The starting design was a 76-residue minibinder that laid two helices and its N-terminal loop against a HIT domain-containing protein from the TACK group.

Target sequence: MSDNCIFCKIVQKKAPASIVYEDKQTMAFMSIQPITLGHTLVIPKNHYENIYEICEEEIGYLYKIVKKITHSIKESFGTDGIRIIQNNGRIAGQVIFHMHVHIIPMKTENQWRHPKNRDAKMLDQDAERIKHLIS

Starting binder: SLANLDTTKAEDRAKIRKRNEEYLDAFFESMEQELVKNHGYSKKEAKKIKDIMKKEHAKEFEEMLQEDAREQKARQ

A model of the two together, with the target as the first chain:
């Protein structure tokens, strides 16, 4: 756990999040600046900065959860395309140095939008839709 | 959970505003540290940038909240 890591604070319940899923190793919550409706983040609870630090067993488990949540997001928001991105390093677009997987539902081909704020009530509503459909 | 709050009520709007503020504080604290560590800003410069951006985003959240309240009242 890093004292200055916002995702570690979320795991410790010291910062707020619209939580979609949580187990012993993994947490998922809504992006507060979603690129699209339903944009979700999945993280290991242990602090690894990137793909090079996390062990094979933990990244394998992380992606089992990514798959499960992706199914729920597809059903919840009715999209045929979902982009999954995991950035490693600043030059690759990583801004928060706690490994996280973006699940981004797409409504149009090659949709890229500037991330925009979404208020906390709406984020909680999004999380409830996704959470409700996790099998 | 804020999902079922009634934005026509001032008390409920205050709860949502507080959570939006908490999200902004956490996010921009991380940005401030990044500006100092990796982009050559002094702590004073980074704080000024953080404060300006937090105010701009807070205005955007307030506009969203007021619009939601107007829409919710219209449905009542």
């Amino acid at each position: 756990m890093s004292d200055n890591c916002i995702f570690c604070k979320i795991v410790q319940k010291k910062a707020p999040a619209s939580i979609v899923y949580e187990d012993k190793q993994t947490m998922a919550f809504m992006s507060i600046q979603p690129i699209t409706l339903g944009h979700t983040l999945v993280i290991p609870k242990n602090h690894y900065e990137n793909i090079y630090e996390i062990c094979e067993e933990e990244i394998g488990y992380l992606y089992k959860i990514v798959k499960k949540i992706t199914h729920s997001i597809k059903e919840s928001f009715g999209t045929d395309g979902i982009r999954i991105i995991q950035n490693n390093g600043r030059i690759a677009g990583q801004v928060i140095f706690h490994m996280h997987v973006h699940i981004i539902p797409m409504k149009t081909e090659n949709q890229w939008r500037h991330p925009k704020n979404r208020d906390a009530k709406m984020l909680d509503q999004d999380a409830e839709r996704i959470k409700h459909l996790i099998s | 959970s804020l999902a079922n709050l009634d934005t026509t009520k001032a008390e409920d709007r205050a709860k949502i505003r507080k959570r939006n503020e908490e999200y902004l504080d956490a996010f921009f604290e991380s940005m401030e540290q990044e500006l100092v560590k990796n982009h050559g800003y002094s702590k004073k410069e980074a704080k000024k940038i953080k404060d300006i951006m937090k105010k701009e985003h807070a205005k955007e959240f307030e506009e969203m909240l007021q619009e939601d309240a107007r829409e919710q009242k219209a449905r009542q």

All structures and effects described here came from computational prediction, not measurement, and real binding may differ.

In the binder's loop, L2 and A3 lay along the target helix bearing A120, K121, D124 and Q125. From the binder's first helix, I16 touched target K121, while R19, E22 and Y23 gathered around target P16. Farther along, binder E29 formed a salt bridge with target K9, and binder Q33 met target N4. The second helix brought H57, F61 and M64 to the target loop containing N117 and D119, and its D68 paired with target K121. This design was the initial running best.

Applied to the running best, I16E with E22D was predicted to disfavor binding heavily. Binder I16 had rested against target K121 and binder E22 against target P16, but the candidate could not be placed reliably. A glutamate might seem a natural partner for lysine, yet the isoleucine probably used the lysine's hydrocarbon stem, and target D119 and D124 were near enough to make an acid unwelcome. The share owed to E22D could not be separated.

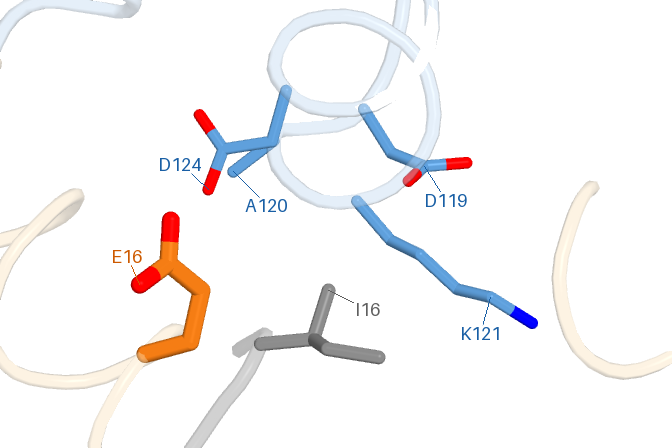
I16E laid onto the earlier pose, with the old side chain gray, the new one orange, and target D119, A120, K121 and D124 blue. In every panel, a dashed line is a polar contact in that particular model; the text follows the consensus of the predictions, so the two can differ.

By the model's reckoning, the E22R candidate was about as good a binder as the running best, which stayed in place. Arginine leaned on target P16 just as glutamate had. The tolerance of a charge reversal suggested that the proline ring mainly needed the methylene groups common to both side chains.

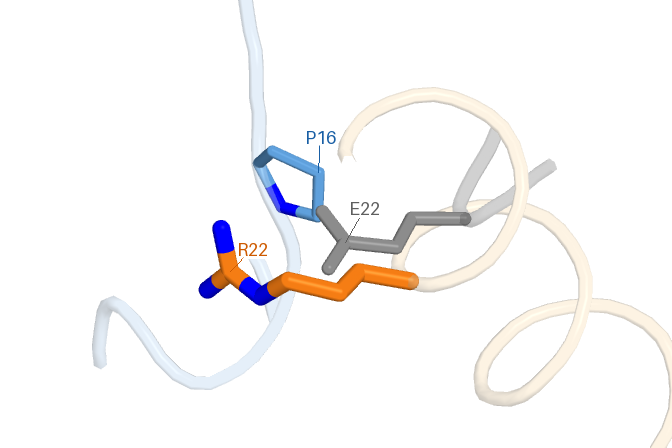
Binder substitution E22R beside target P16.

For the binder in complex with the target, A3L with F61S was modelled as a sharply affinity-reducing change. Binder A3 had fitted against target D124 and Q125, with a backbone hydrogen bond to the latter, and binder F61 had covered target D119. No dependable complex emerged afterward. Leucine may have crowded a site suited to a methyl group, serine may have left a gap where the ring had been, or both.

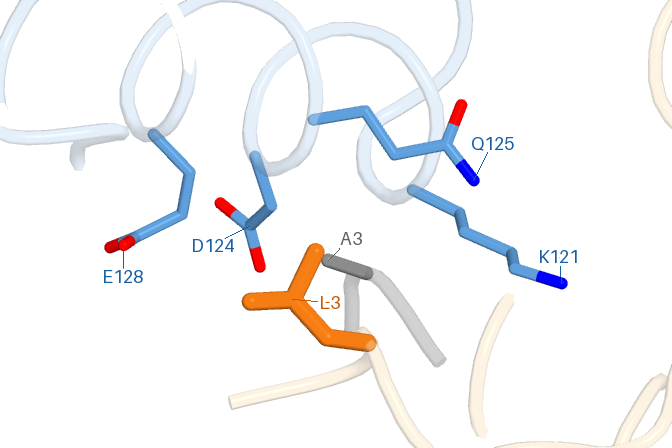
Binder substitution A3L with target K121, D124, Q125 and E128.

The binder carrying I16K was expected to underperform the running best by a wide margin. Its position on the target became uncertain, and this time the loss traced to one substitution. A branched hydrocarbon touching target K121 had given way to a like charge, so repulsion and poorer nonpolar contact were both plausible. Together with the earlier glutamate candidate, this suggested that binder position 16 was best left uncharged.

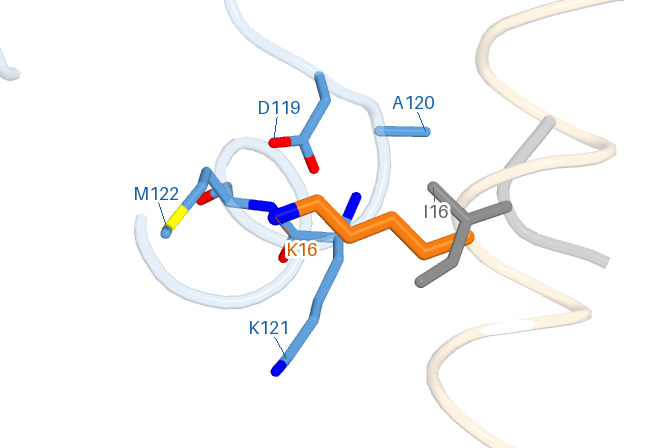
I16K superimposed on the earlier pose, near target D119, A120, K121 and M122.

Introduced into the running best, L2R strongly disfavored predicted binding. Binder L2 had nestled against target A120 and K121 while its backbone hydrogen-bonded to target D124. With arginine, no trustworthy arrangement was found. Although that target helix offered acidic residues, a cation beside its K121 may have cost more than they could repay.

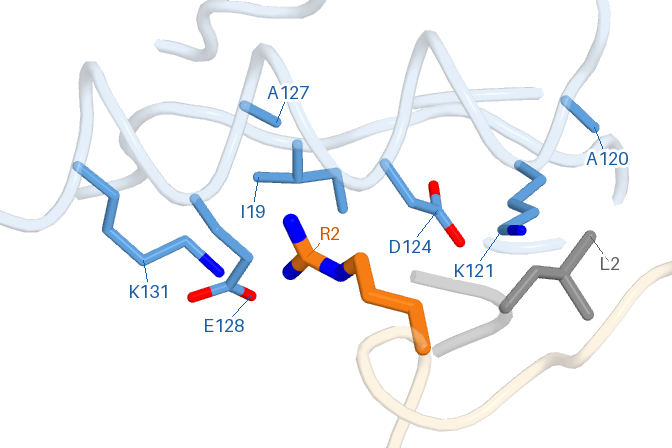
L2R overlaid on the earlier pose, with target residues including A120, K121, D124 and E128.

The candidate combining L5I and E60D was computed to be a far weaker binder than the running best. Binder L5 had only grazed target K121, as binder E60 had target N117, and the new complex was too uncertain to interpret. Such faint contacts did not explain so large a loss from two conservative substitutions.

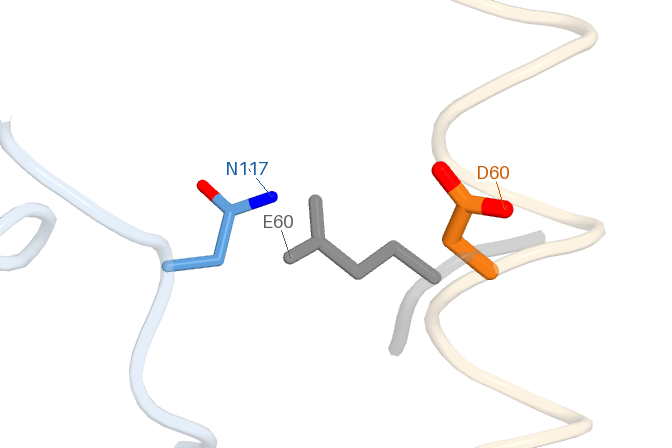
E60D set onto the earlier pose, next to target N117.

In the modelled complex, F28Y with Q33H was a strongly affinity-enhancing change, and the candidate became the running best. Binder Q33 had simply rested on target N4, whereas histidine kept that contact and added a hydrogen bond, something an imidazole ring is well suited to offer an amide. Elsewhere, binder H39 came to lie against target R90. Neither aromatic residue at binder position 28 touched the target steadily, which made histidine the more visible explanation, but an indirect contribution from tyrosine remained possible.

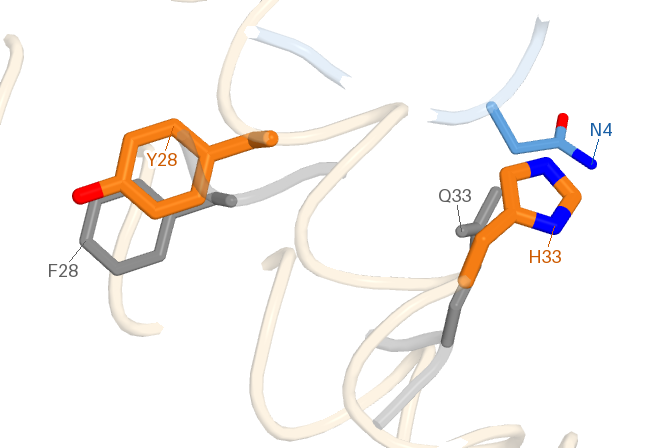
Binder substitutions Q33H and F28Y, with target N4.

Carrying L2K, the binder was predicted to fall far short of the running best. The leucine that had covered target A120 and K121 was gone, and no clear binding mode remained. Lysine thus echoed arginine, strengthening the inference that positive charge was poorly tolerated at binder position 2.

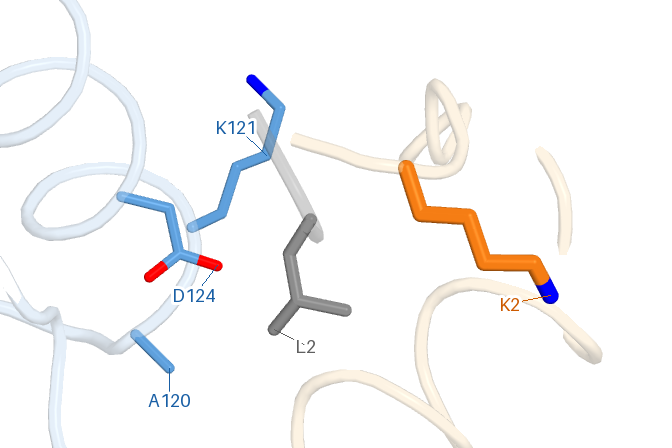
L2K placed on the earlier pose, beside target A120, K121 and D124.

Applied together, Y23L and A26V were computed to disfavor binding. Binder L23 retained the tyrosine's contacts with target P16 and I32 and reached target A120, while binder V26 touched target I6 in addition to A15. Their neighbors shifted, however: binder F27 left target I6 for I32 and Q33, and binder E22 lost target P16. Valine may have displaced the phenylalanine, though neither substitution was tested alone. The added contacts, including a backbone hydrogen bond between binder N38 and target R90, evidently did not compensate.

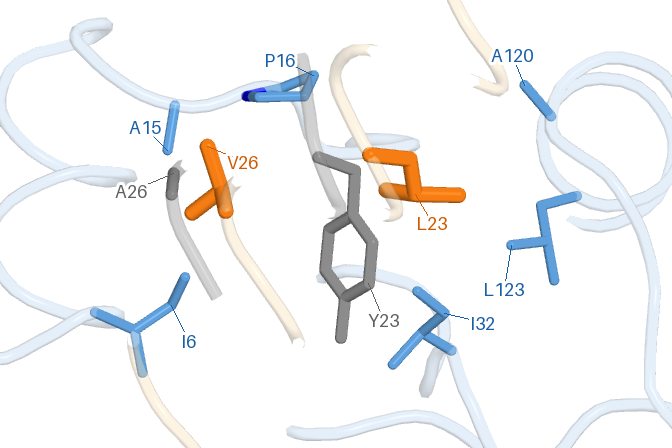
Y23L and A26V among target I6, A15, P16, I32, A120 and L123.

By the model's estimate, the M64N candidate was a stronger binder than the running best, and it was carried forward. Methionine had lain against target N117 and R118. The shorter asparagine hydrogen-bonded to the backbone of target N117 and touched target D119 and M122, so a compact residue seemed to suit this polar loop. The effects also spread: binder Y23 gained contact with target A17 and hydrogen bonds to target S18, while binder R19 lost target P16 and S18, and binder F27 lost target I6.

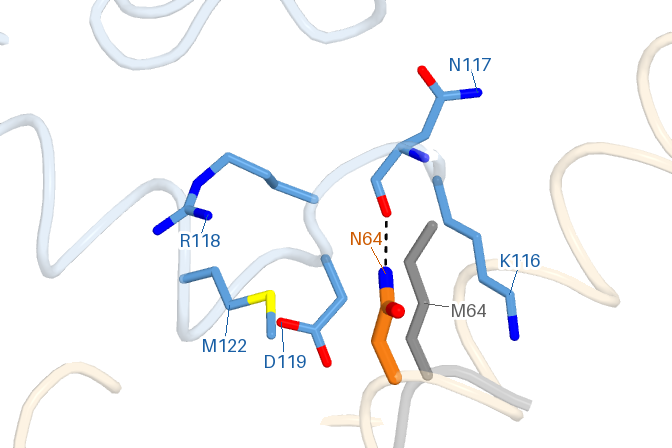
M64N facing target K116, N117, R118, D119 and M122.

For the bound complex, D68Y was predicted to be an affinity-reducing change. Binder D68 had formed a salt bridge with target K121. Tyrosine instead settled on target D119 and M122, and binder N64 lost its own contact with that methionine. Ring contact appeared a poor exchange for the charge pair, even with a new backbone hydrogen bond between binder A3 and target K121.

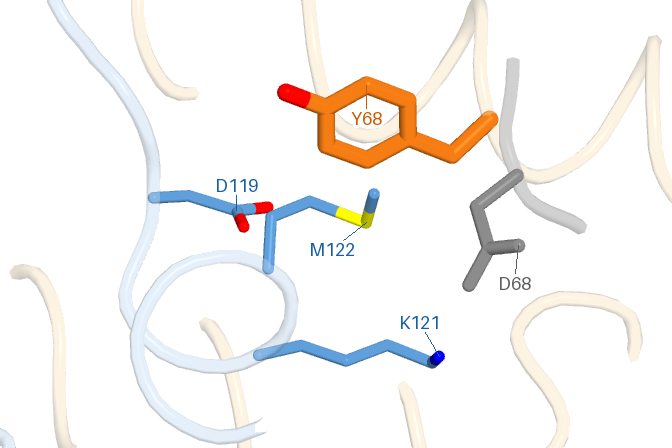
D68Y with target D119, K121 and M122.

The binder bearing R70K roughly matched the running best in predicted binding and was not retained. Neither side chain at this position in the second helix made lasting contact with the target, and the charge was conserved, so the interface presumably had little to respond to.

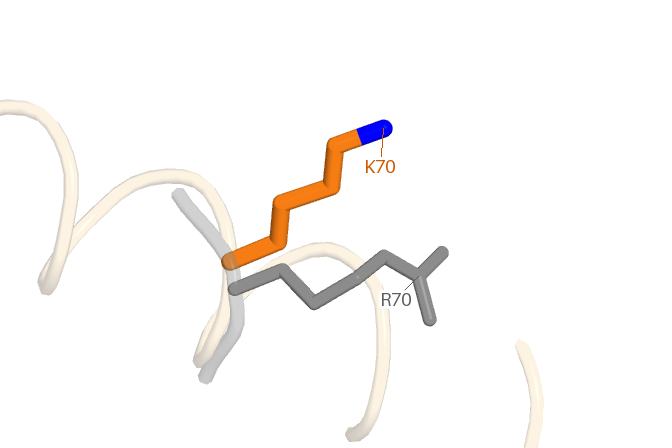
R70K on the binder, with no target residue close enough to draw.

Made in the running best, Y23I with N64A was expected to favor binding, and this candidate took its place. Binder I23 gave up the tyrosine's hydrogen bonds to target S18 and its contacts with target A17 and L123, but held the nonpolar patch of target P16, I32 and A120. Binder A64 likewise surrendered a hydrogen bond while fitting against target N117, D119 and M122.

Around them, binder R19 regained target P16, binder F27 regained target I6, and binder H57 moved from target N117 to Q33, while binder E60 lost a hydrogen bond to target N117. Smaller side chains may have let the helices seat more comfortably, although the gain could not be assigned to either. Because leucine had touched the same patch in a candidate that fared worse, shrinking binder position 23 was not a sufficient explanation.

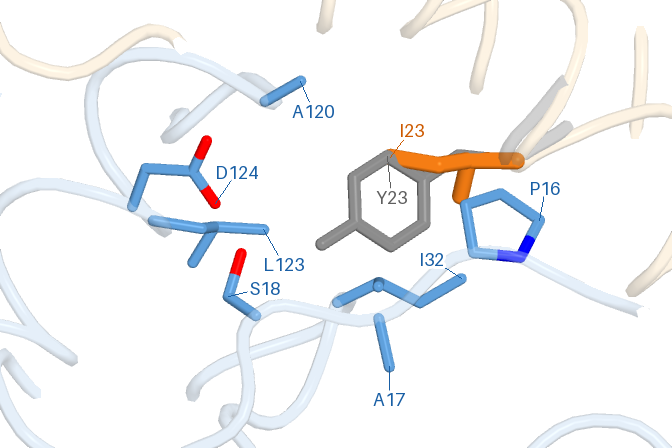
Y23I amid target residues including P16, S18, I32 and A120.

The K37R and N38W candidate was, by the model's reckoning, a much weaker binder than the running best. Binder K37 had merely brushed target E49, whereas binder N38 had sat against target F97. The candidate had no well-defined placement. Tryptophan can stack with phenylalanine when there is room, but here its bulk may have obstructed the end of the first helix. A role for the arginine was not excluded.

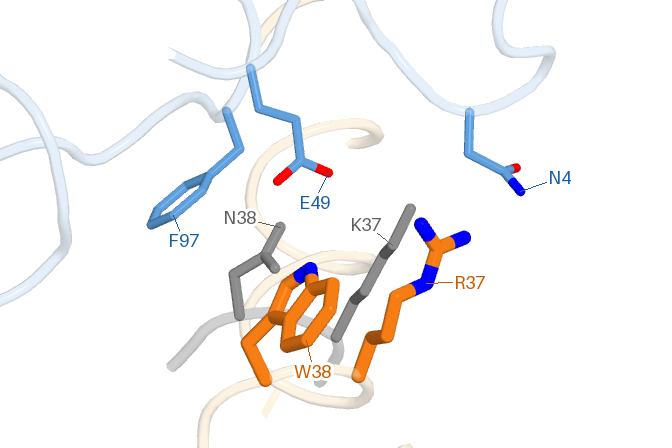
N38W and K37R mapped onto the earlier pose, with target N4, E49 and F97.

Within the complex, E34G with E60D was computed to reduce affinity. Binder E34 had lain against target I96 and hydrogen-bonded to the backbone of target F97, and glycine did neither. Binder M31 and H39 also lost interactions with target V95, as though the hold on that whole loop had loosened, perhaps helped by glycine's tendency to destabilize helices. Meanwhile the shortened binder D60 scarcely reached target N117, so both substitutions could have contributed.

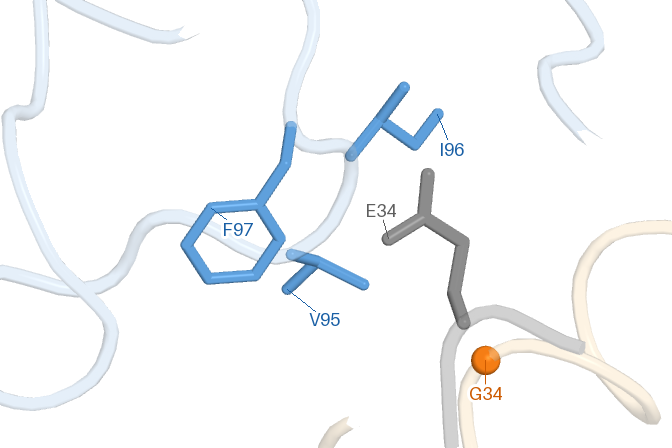
E34G opposite target V95, I96 and F97.

With F61W, the binder was expected to perform about as well as the running best, which was kept. Tryptophan preserved the contacts with target R118 and D119, reached target I32 and L123, and hydrogen-bonded to the backbone of target R118. Elsewhere, binder S1 lost its hydrogen bond to target E128 and binder D68 lost contact with target M122. The site had room for a larger ring, but gains and losses may have cancelled.

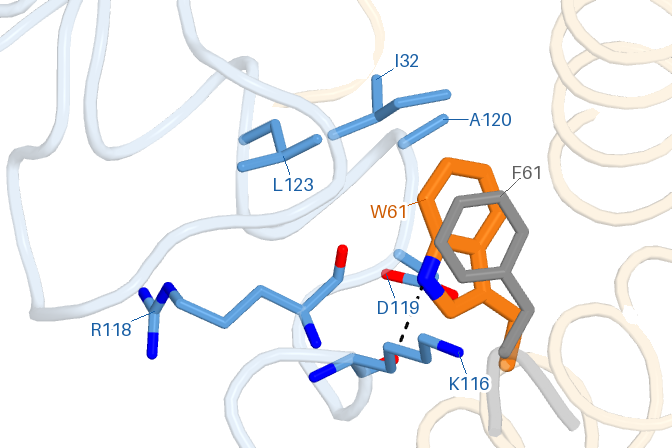
F61W among target residues including I32, R118, D119 and L123.

Applied to the running best, L2Y was predicted to be essentially binding-neutral and was not adopted. Tyrosine kept the backbone hydrogen bond to target D124 but no longer rested on target A120 and K121. Binder Q72 gained a hydrogen bond to target K121, binder F27 traded target I6 for Q33, and binder D68 left target M122. Since leucine's side-chain contacts proved dispensable here, the losses with arginine and lysine more probably reflected their charge.

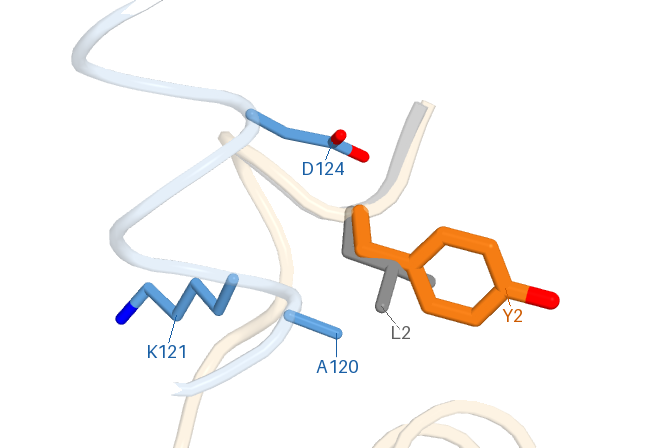
L2Y alongside target A120, K121 and D124.

The best design overall was therefore the candidate that introduced Y23I and N64A. Relative to the start it carried Y23I, F28Y, Q33H and M64A, the last by way of asparagine. It was predicted to bind far better than the starting design, and its interface was modelled with confidence.

Final binder: SLANLDTTKAEDRAKIRKRNEEILDAFYESMEHELVKNHGYSKKEAKKIKDIMKKEHAKEFEEALQEDAREQKARQ

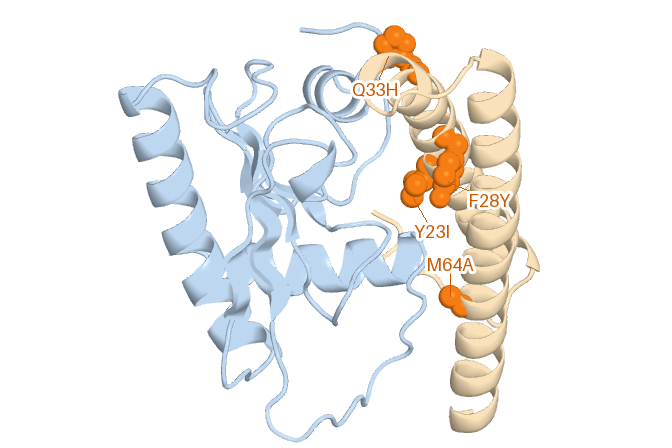
The whole final complex, with the target pale blue, the binder pale orange, and side chains that differ from the start as orange spheres.

Against this target, the predictions favored surrounding target K121 with a nonpolar side chain at binder position 16, an uncharged one such as leucine or tyrosine at 2, and a salt-bridging aspartate at 68. They favored isoleucine at binder position 23, on the patch of target P16, I32 and A120, in combination with alanine at 64. The target loop from N117 to D119 suited a compact residue at binder position 64 and accepted either phenylalanine or tryptophan at 61. Farther along the first helix, the preferred arrangement placed binder H33, accompanied by Y28, against target N4, and kept binder E34 reaching the backbone of target F97.

Binder positions 22 and 70 each tolerated the substitution made there alone. The clearest things to avoid, by prediction, were positive charge at binder positions 2 and 16 and trading the salt bridge at 68 for a ring. Added bulk at 3, 26 or 38, an acid at 16, and shortened side chains at 34, 60 or 61 were also suspect, with less certainty because each was seen only alongside another substitution.